Q: The target is a bacterial polyketide cyclase: MTKKYIAQEFLKLAANGHSHEAFRLYIGENFKHHNAYFKGDANTLMIAMEESSRKNPNKTFKIHHALRDGDLVAVHSCVKQNSTDLGAAVVHIFRFEADKIVELWDLGQAIPKETINENGVF

The starting design is a 70-residue minibinder: SSKYFKDGKDLEGFSAEQRDALLDVAEELQEAKDAGTADEYIDKYFAFVREQFSPEQQKVFLKEAKKILQ

The predicted pose of the binder on its target:
């Protein structure tokens, strides 16, 4: 499987409430992440993602772009917690060792009700 | 990159998603070959292609993979 394929499958599984499976399949040893709101270990992040999906059972996740340079993959997506949520533009950056995810960064921008940008967020 | 599958008929009948996936595999195989690690991962790449593509489409990848691995 390619790194871009793995990164996208990881996100799809996690967004659909299958975070345990996503971590089991694709997360490597000595994984660390950089989300400022959680401890940096795999188990803490996995539990947080599982809880988010449980609290938001109608979450939708749409991937707009996936890019790779070497062992780094960036995935640009839209996440909505439910059908009335305006959503957030998010980017996940994955570092790979072979076919395993070993490091993760995430960034987001809430989508405002009104914007002066005639092109929208996507 | 456009440096793979340069025969104009090779990608005929592939969806845009399939073309992107096939280019992605070719690029990673080339990088693995350049790093001297192709033997470690080649079976995983071929298994992925076997799962995602028809037998005819698999032949297109195999033709390019032979060039990459020479």
């Amino acid at each position: 499987m390619t790194k871009k394929y793995i990164a996208q499958e990881f996100l799809k599984l996690a967004a659909n409430g299958h975070s345990h499976e996503a971590f089991r399949l694709y997360i490597g040893e000595n994984f660390k992440h950089h989300n400022a709101y959680f401890k940096g270990d795999a188990n803490t992040l996995m539990i947080a993602m599982e809880e988010s999906s449980r609290k938001n059972p109608n979450k939708t996740f749409k991937i707009h772009h996936a890019l790779r340079d070497g062992d780094l993959v960036a995935v640009h997506s839209c996440v909505k917690q439910n059908s009335t949520d305006l959503g957030a533009a998010v980017v996940h950056i994955f570092r790979f060792e072979a076919d395993k995810i070993v490091e993760l960064w995430d960034l987001g921008q809430a989508i405002p009700k009104e914007t002066i940008n005639e092109n929208g967020v996507f | 990159s456009s440096k793979y599958f340069k025969d104009g008929k090779d990608l005929e009948g592939f969806s845009a998603e399939q073309r992107d996936a096939l280019l992605d595999v070719a690029e990673e195989l080339q990088e693995a070959k350049d790093a001297g690690t192709a033997d470690e991962y080649i079976d995983k790449y071929f298994a992925f292609v076997r799962e995602q593509f028809s037998p005819e489409q698999q032949k297109v990848f195999l033709k390019e993979a032979k060039k990459i691995l020479q």

Where do they meet?

A: At the target's N-terminal stretch, Met1 to Tyr5, along with its strand residue Arg68 and loop residues Ala98 and Asp99. The binder's first helix sets acidic side chains against the target's Thr2, Lys3, Lys4 and Arg68, and its second helix covers the rest. Every structure and outcome here is predicted, and none is measured. Each design is compared with the template, the best design so far.

Q: Binder Asp20 forms a salt bridge with target Lys4, and binder Lys44 with target Asp99. Does changing aspartate 20 to asparagine and lysine 44 to glutamine help or harm binding?

A: Neither, really, in the prediction, so the template stays. Asn20 has no lasting contact, while Gln44 hydrogen-bonds to the backbone of target Met1. Either those bridges add little or the new bond offsets their loss.

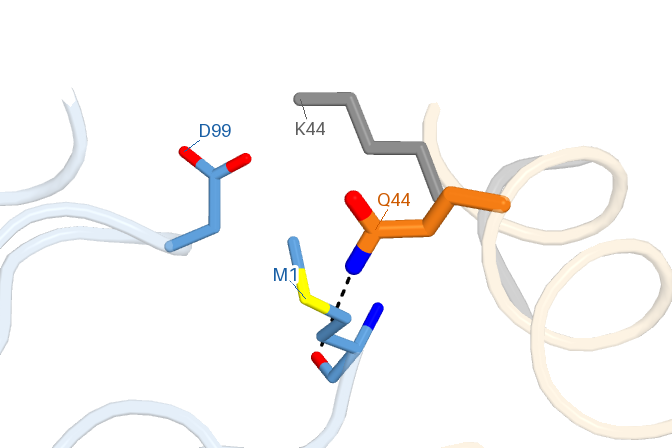
Lysine 44 to glutamine, with the old side chain gray, the new one orange, and target Met1 and Asp99 blue. Each close-up shows one of several predicted models, with close polar atoms joined by dashes; the discussion ignores those that don't recur across predictions.

Q: Binder Glu28 lies against target Thr2, Lys3 and Arg68, pairing with both positive charges and hydrogen-bonding to the Lys3 backbone. True or false: glutamate 28 to aspartate, with lysine 44 to arginine, binds less tightly than the template.

A: True, it is predicted to bind far less tightly. No reliable binding arrangement emerges. Both charges are preserved, so the shorter aspartate may fail to reach its partners, though the arginine could share the blame.

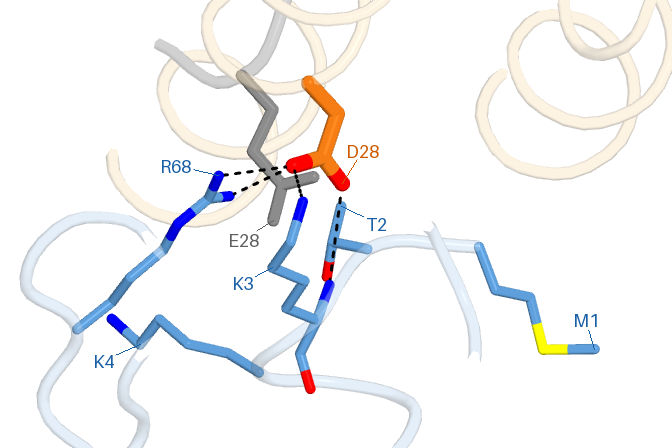
Glutamate 28 to aspartate, beside target Thr2, Lys3 and Arg68.

Q: Binder Gln52, in the second helix, grazes target Tyr5, and Val60, in the third, has no stable contact. Do glutamine 52 to glutamate and valine 60 to alanine make the binder stickier?

A: Yes, stickier as modelled, and this becomes the template. Glu52 rests against target Tyr5, while Ala60 stays off the interface. The closer packing may help, but neither substitution is tested alone.

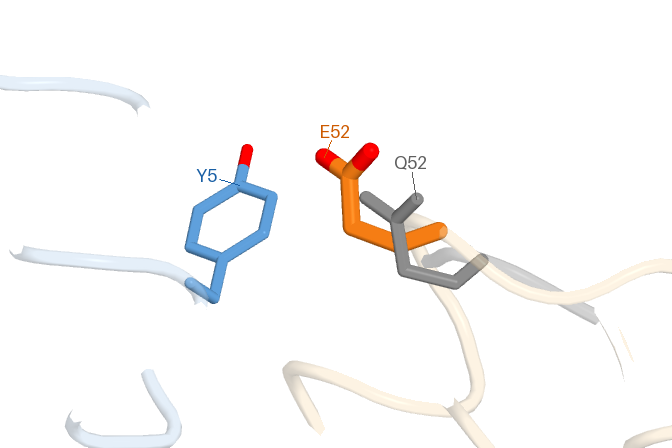
Glutamine 52 to glutamate, beside target Tyr5.

Q: Binder Asp24 hydrogen-bonds to target Thr2, nestles against Thr2 and Lys4, and forms a salt bridge with Arg68. Binder Tyr45 only brushes target Met1. Is the binder worse after aspartate 24 to glutamate and tyrosine 45 to histidine?

A: Yes, predicted binding is much worse. The binder cannot be placed with confidence. Asp24 is the more engaged residue, so lengthening it is the likelier cause, though this pair cannot show that.

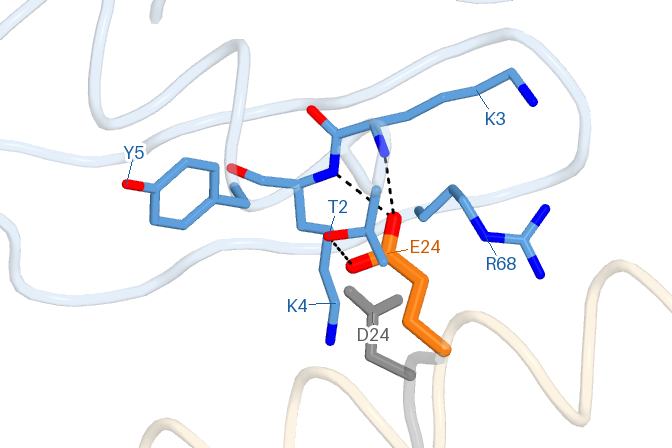
Aspartate 24 to glutamate, near target Thr2, Lys4 and Arg68.

Q: In the template's second helix, Phe48 sits against target Met1, Thr2 and Tyr5, and Glu52 against that same tyrosine. Would phenylalanine 48 to tyrosine and glutamate 52 to asparagine hurt binding?

A: Yes, they are predicted to hurt. Tyr48 keeps the same partners and binder Tyr41 gains contact with target Ala98, but Asn52 only skims Tyr5. The cost could lie in that looser packing or in the added hydroxyl.

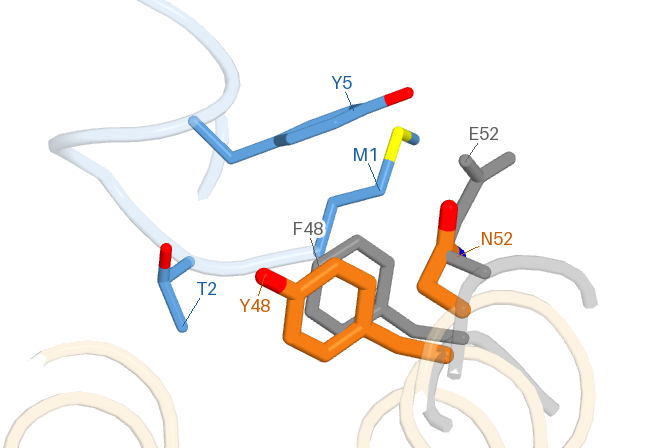
Phenylalanine 48 to tyrosine and glutamate 52 to asparagine, with target Met1, Thr2 and Tyr5.

Q: At those same positions, how do phenylalanine 48 to tyrosine and glutamate 52 to leucine affect the thermodynamic favorability of binding?

A: It is computed to go down. Tyr48 again keeps its partners, while Leu52, although hydrophobic, does not settle against target Tyr5. The tyrosine substitution common to both designs is a suspect, but both also weaken the contact at 52.

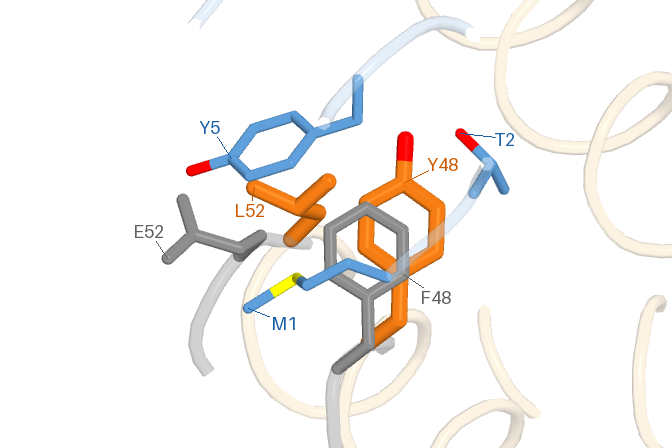
Phenylalanine 48 to tyrosine and glutamate 52 to leucine, with target Met1, Thr2 and Tyr5.

Q: Then tell me plainly whether phenylalanine 48 to tyrosine alone helps or harms.

A: It harms predicted binding. Here Tyr48 holds on to target Met1 but loses Thr2 and Tyr5. Since the paired designs fare worse even with those contacts intact, a plausible common reason is that a polar hydroxyl is costly to bury in this largely nonpolar patch.

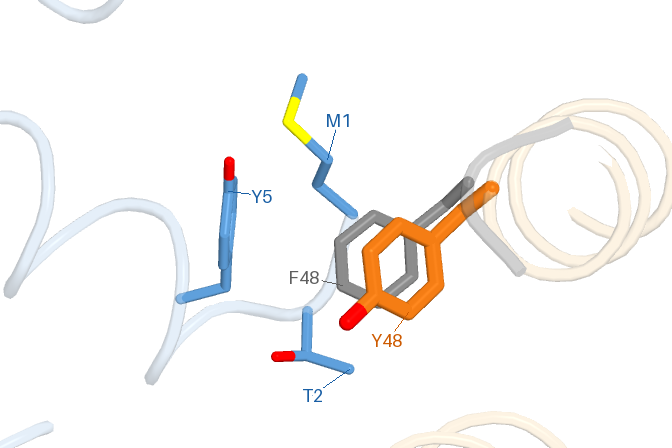
Phenylalanine 48 to tyrosine, with target Met1, Thr2 and Tyr5.

Q: Glu56, in the binder's third helix, has no regular partner on the target. True or false: glutamate 56 to lysine weakens binding.

A: False; predicted binding is roughly equal, and the template is unchanged. Lys56 finds no partner either, which probably explains why the charge reversal is tolerated.

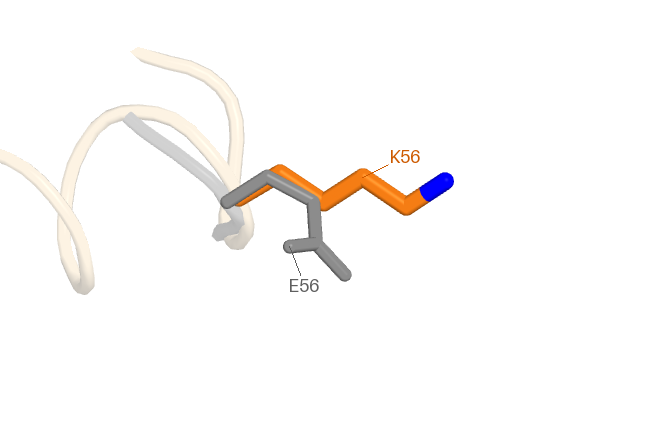
Glutamate 56 to lysine, with no target residue close enough to draw.

Q: Its neighbor Gln57 is also off the interface. Does glutamate 56 to lysine together with glutamine 57 to methionine make the binder stickier?

A: Yes, it is expected to be stickier, and both substitutions enter the template. Neither new residue engages the target. As Lys56 alone changes little, the gain seems to need Met57, alone or in combination, but the contacts do not explain it.

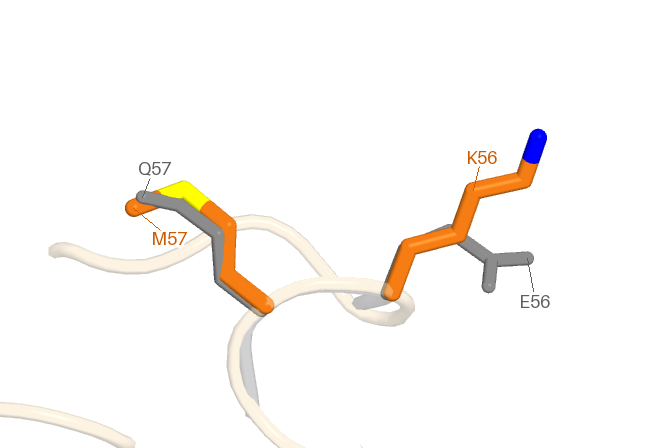
Glutamate 56 to lysine and glutamine 57 to methionine, with no target residue close enough to draw.

Q: Binder Asp24 and Glu28 both touch target Thr2 and pair with Arg68. Is binding worse after aspartate 24 to histidine and glutamate 28 to glutamine?

A: Yes, far worse by prediction. The complex has no dependable geometry. Removing both negative charges probably undoes the attraction to this basic patch, though their separate shares are unknown.

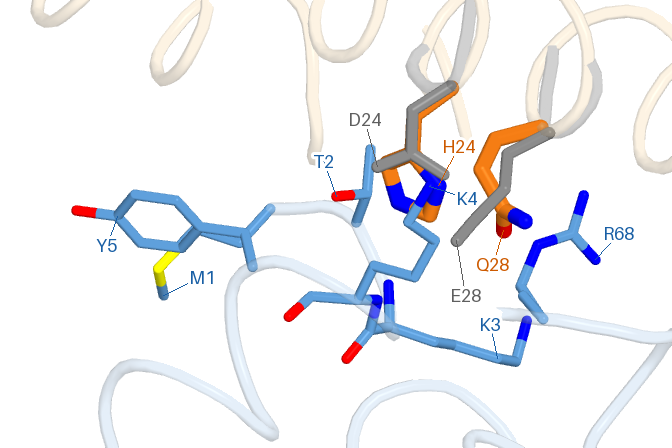
Aspartate 24 to histidine and glutamate 28 to glutamine, laid onto the template's pose near target Thr2, Lys3, Lys4 and Arg68.

Q: Like Glu28, binder Glu27 forms a salt bridge with target Arg68. Would glutamate 27 to glutamine and glutamate 28 to aspartate hurt?

A: Yes, they are predicted to hurt badly. The binder's position becomes uncertain. Asp28 features in another large loss, which suggests that reach matters there, although neutralizing Glu27 may contribute.

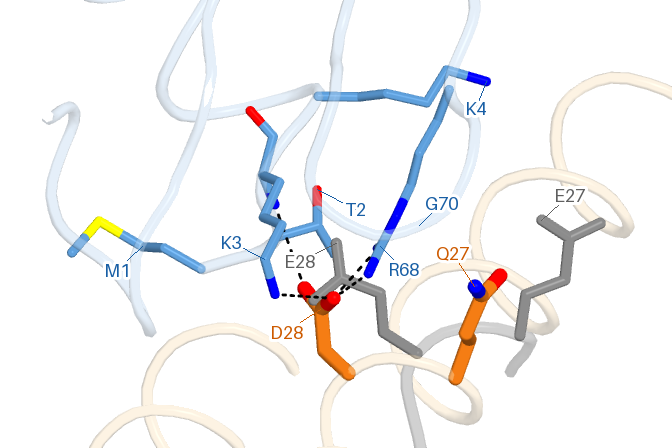
Glutamate 27 to glutamine and glutamate 28 to aspartate, near target Thr2, Lys3 and Arg68.

Q: Back at binder Asp20, the partner of target Lys4, how does aspartate 20 to histidine affect the favorability of binding?

A: It goes down in the prediction. His20 makes no persistent contact, and binder Asp24 picks up a salt bridge to Lys4 while losing its hydrogen bond to target Thr2. The earlier Asn20 design gives up the bridge at 20 without a net penalty, so this rearrangement may be what costs.

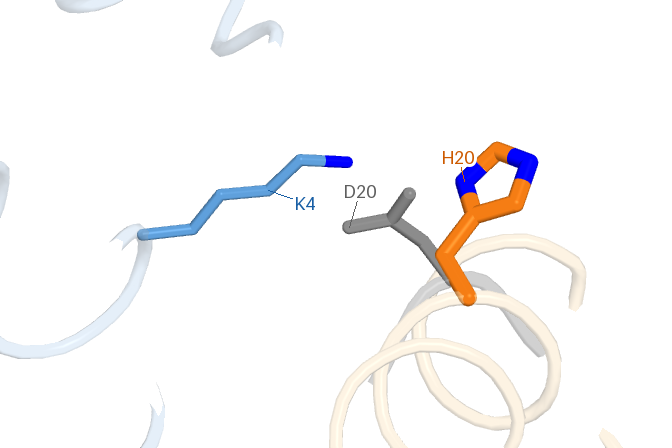
Aspartate 20 to histidine, beside target Lys4.

Q: In this template, Tyr45 lightly touches target Met1, and Glu52 only grazes target Tyr5. Do tyrosine 45 to glutamine and glutamate 52 to proline help or harm?

A: They harm modelled binding greatly. Gln45 packs against Met1 and hydrogen-bonds to its backbone, and Pro52 still grazes Tyr5. However, binder Glu28 loses its bridge to target Lys3, and binder Phe48 comes away from Tyr5. Proline may distort the second helix, though its effect is not isolated.

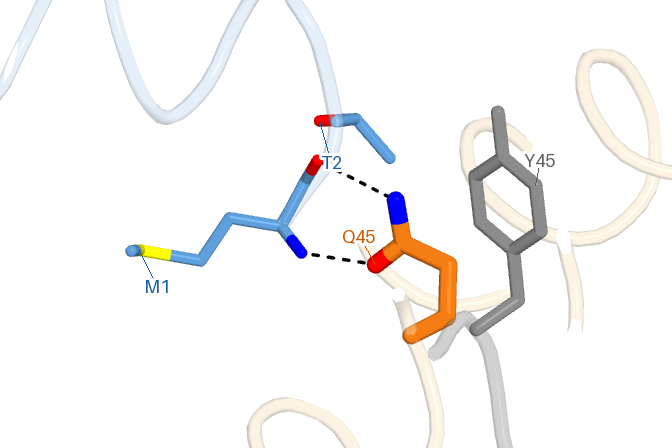
Tyrosine 45 to glutamine, beside target Met1 and Thr2.

Q: Take binder Asp24 again, among target Thr2, Lys4 and Arg68. True or false: aspartate 24 to glutamate, by itself, binds less tightly than the template.

A: True, and the predicted loss is large. Glu24 keeps the hydrogen bond and the packing but loses the salt bridge to Arg68. The extra methylene apparently carries the charge out of position.

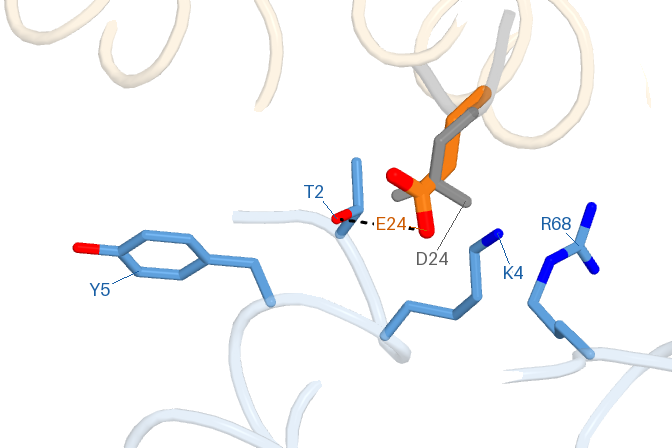
Aspartate 24 to glutamate, with target Thr2, Lys4, Tyr5 and Arg68.

Q: Binder Asp20 pairs with target Lys4, and binder Glu28 with target Lys3 and Arg68. Do aspartate 20 to glutamate and glutamate 28 to arginine make the binder stickier?

A: No, far less sticky, as computed. No convincing bound arrangement appears. Arg28 would put a positive charge among positive target residues, so repulsion is a likely cause, with the role of Glu20 unresolved.

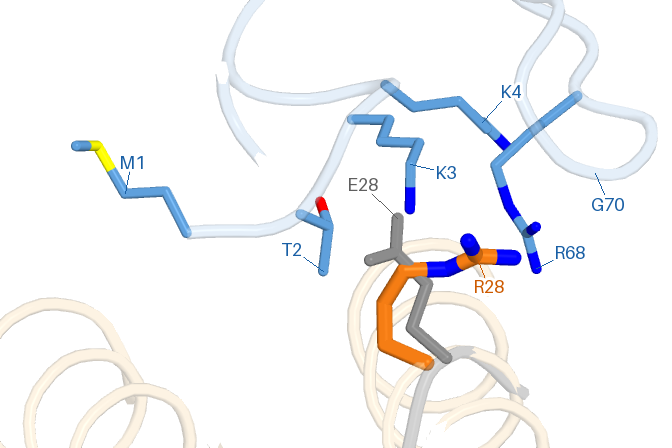
Glutamate 28 to arginine, laid onto the template's pose near target Thr2, Lys3 and Arg68.

Q: Binder Asp24 bridges to target Arg68, and binder Lys44 to target Asp99. Is the binder worse after aspartate 24 to asparagine and lysine 44 to arginine?

A: Yes, it is expected to bind much worse. Its placement is too uncertain to assign contacts. Asparagine has aspartate's size without its charge, which suggests the charge matters, but Arg44 appears only in poorly faring pairs and cannot be cleared.

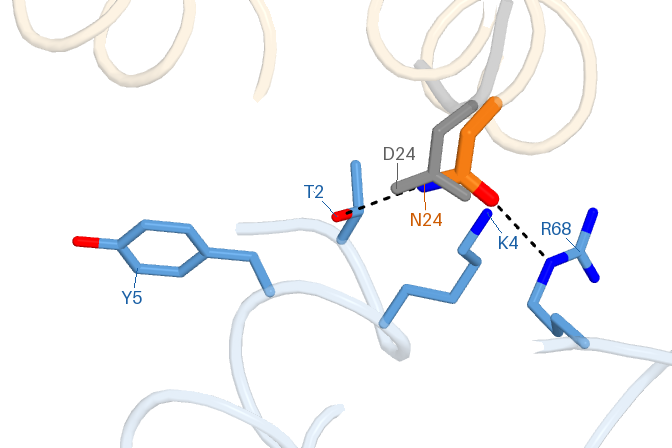
Aspartate 24 to asparagine, near target Thr2, Lys4 and Arg68.

Q: Thr37 lies in a binder loop, without sustained target contact. Would threonine 37 to serine hurt?

A: No, it is actually predicted to help, and it joins the template. Ser37 also stays clear of the target, but nearby binder Tyr41 gains packing against target Asp99. Dropping a methyl group may let the loop and second helix settle differently.

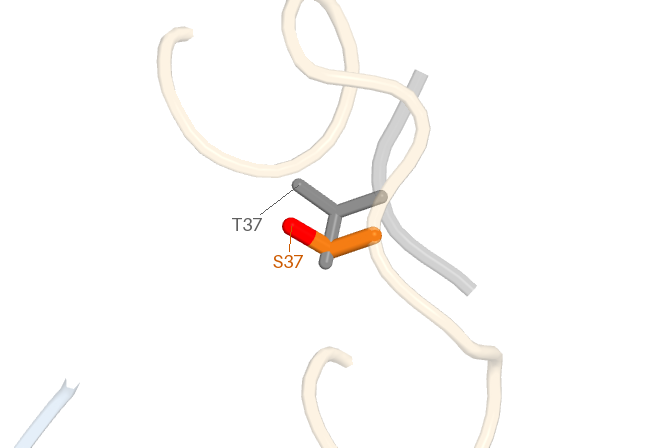
Threonine 37 to serine, with no target residue close enough to draw.

Q: Binder Tyr41 now lies against target Ala98 and Asp99, and binder Phe48 against target Met1, Thr2 and Tyr5. How do tyrosine 41 to histidine and phenylalanine 48 to tyrosine affect the favorability of binding?

A: It is predicted to fall. Tyr48 keeps its partners, but the smaller His41 loses the target loop, and binder Glu52 no longer packs against Tyr5. Tyr48 is unfavorable alone, so the histidine's share is unclear.

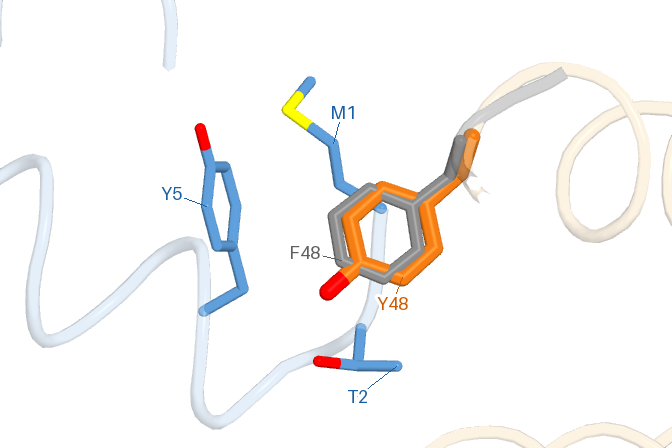
Phenylalanine 48 to tyrosine, beside target Met1, Thr2 and Tyr5.

Q: Which design comes out best overall?

A: The one carrying threonine 37 to serine, glutamine 52 to glutamate, glutamate 56 to lysine, glutamine 57 to methionine and valine 60 to alanine. Its interface is modelled with confidence, and it is predicted to bind far better than the start.

Its sequence is: SSKYFKDGKDLEGFSAEQRDALLDVAEELQEAKDAGSADEYIDKYFAFVREEFSPKMQKAFLKEAKKILQ

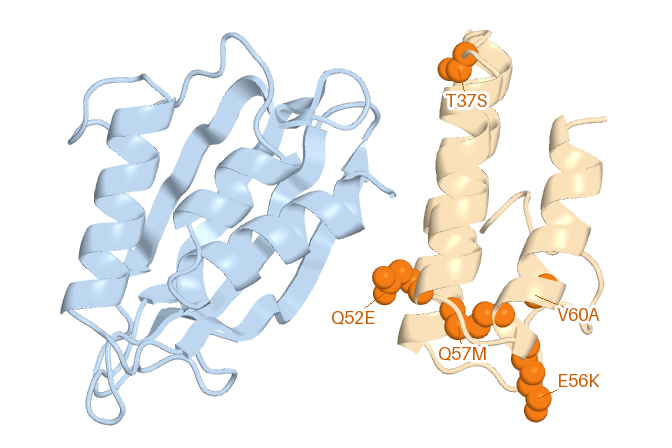
The final complex, with the target pale blue, the binder pale orange, and side chains that differ from the start as orange spheres.

Q: So what does this target want from a binder?

A: The predictions favor an acidic helix face against the target's Thr2, Lys3, Lys4 and Arg68. At its center are a short aspartate at binder position 24 and, judging from paired substitutions, a longer glutamate at 28, flanked by Asp20, Glu27 and Glu31.

On the second helix, they favor phenylalanine at 48 against target Met1, Thr2 and Tyr5. The best design also sets Glu52 against target Tyr5, Tyr41 against target Ala98 and Asp99, and Lys44 opposite that aspartate, though none of these is tested alone. Every gain leaves the central residues intact and comes from the rim or beyond it.

The predictions argue against changing length or charge at 24 or 28, adding a hydroxyl at 48, placing histidine at 20 and, less certainly, putting proline in the second helix.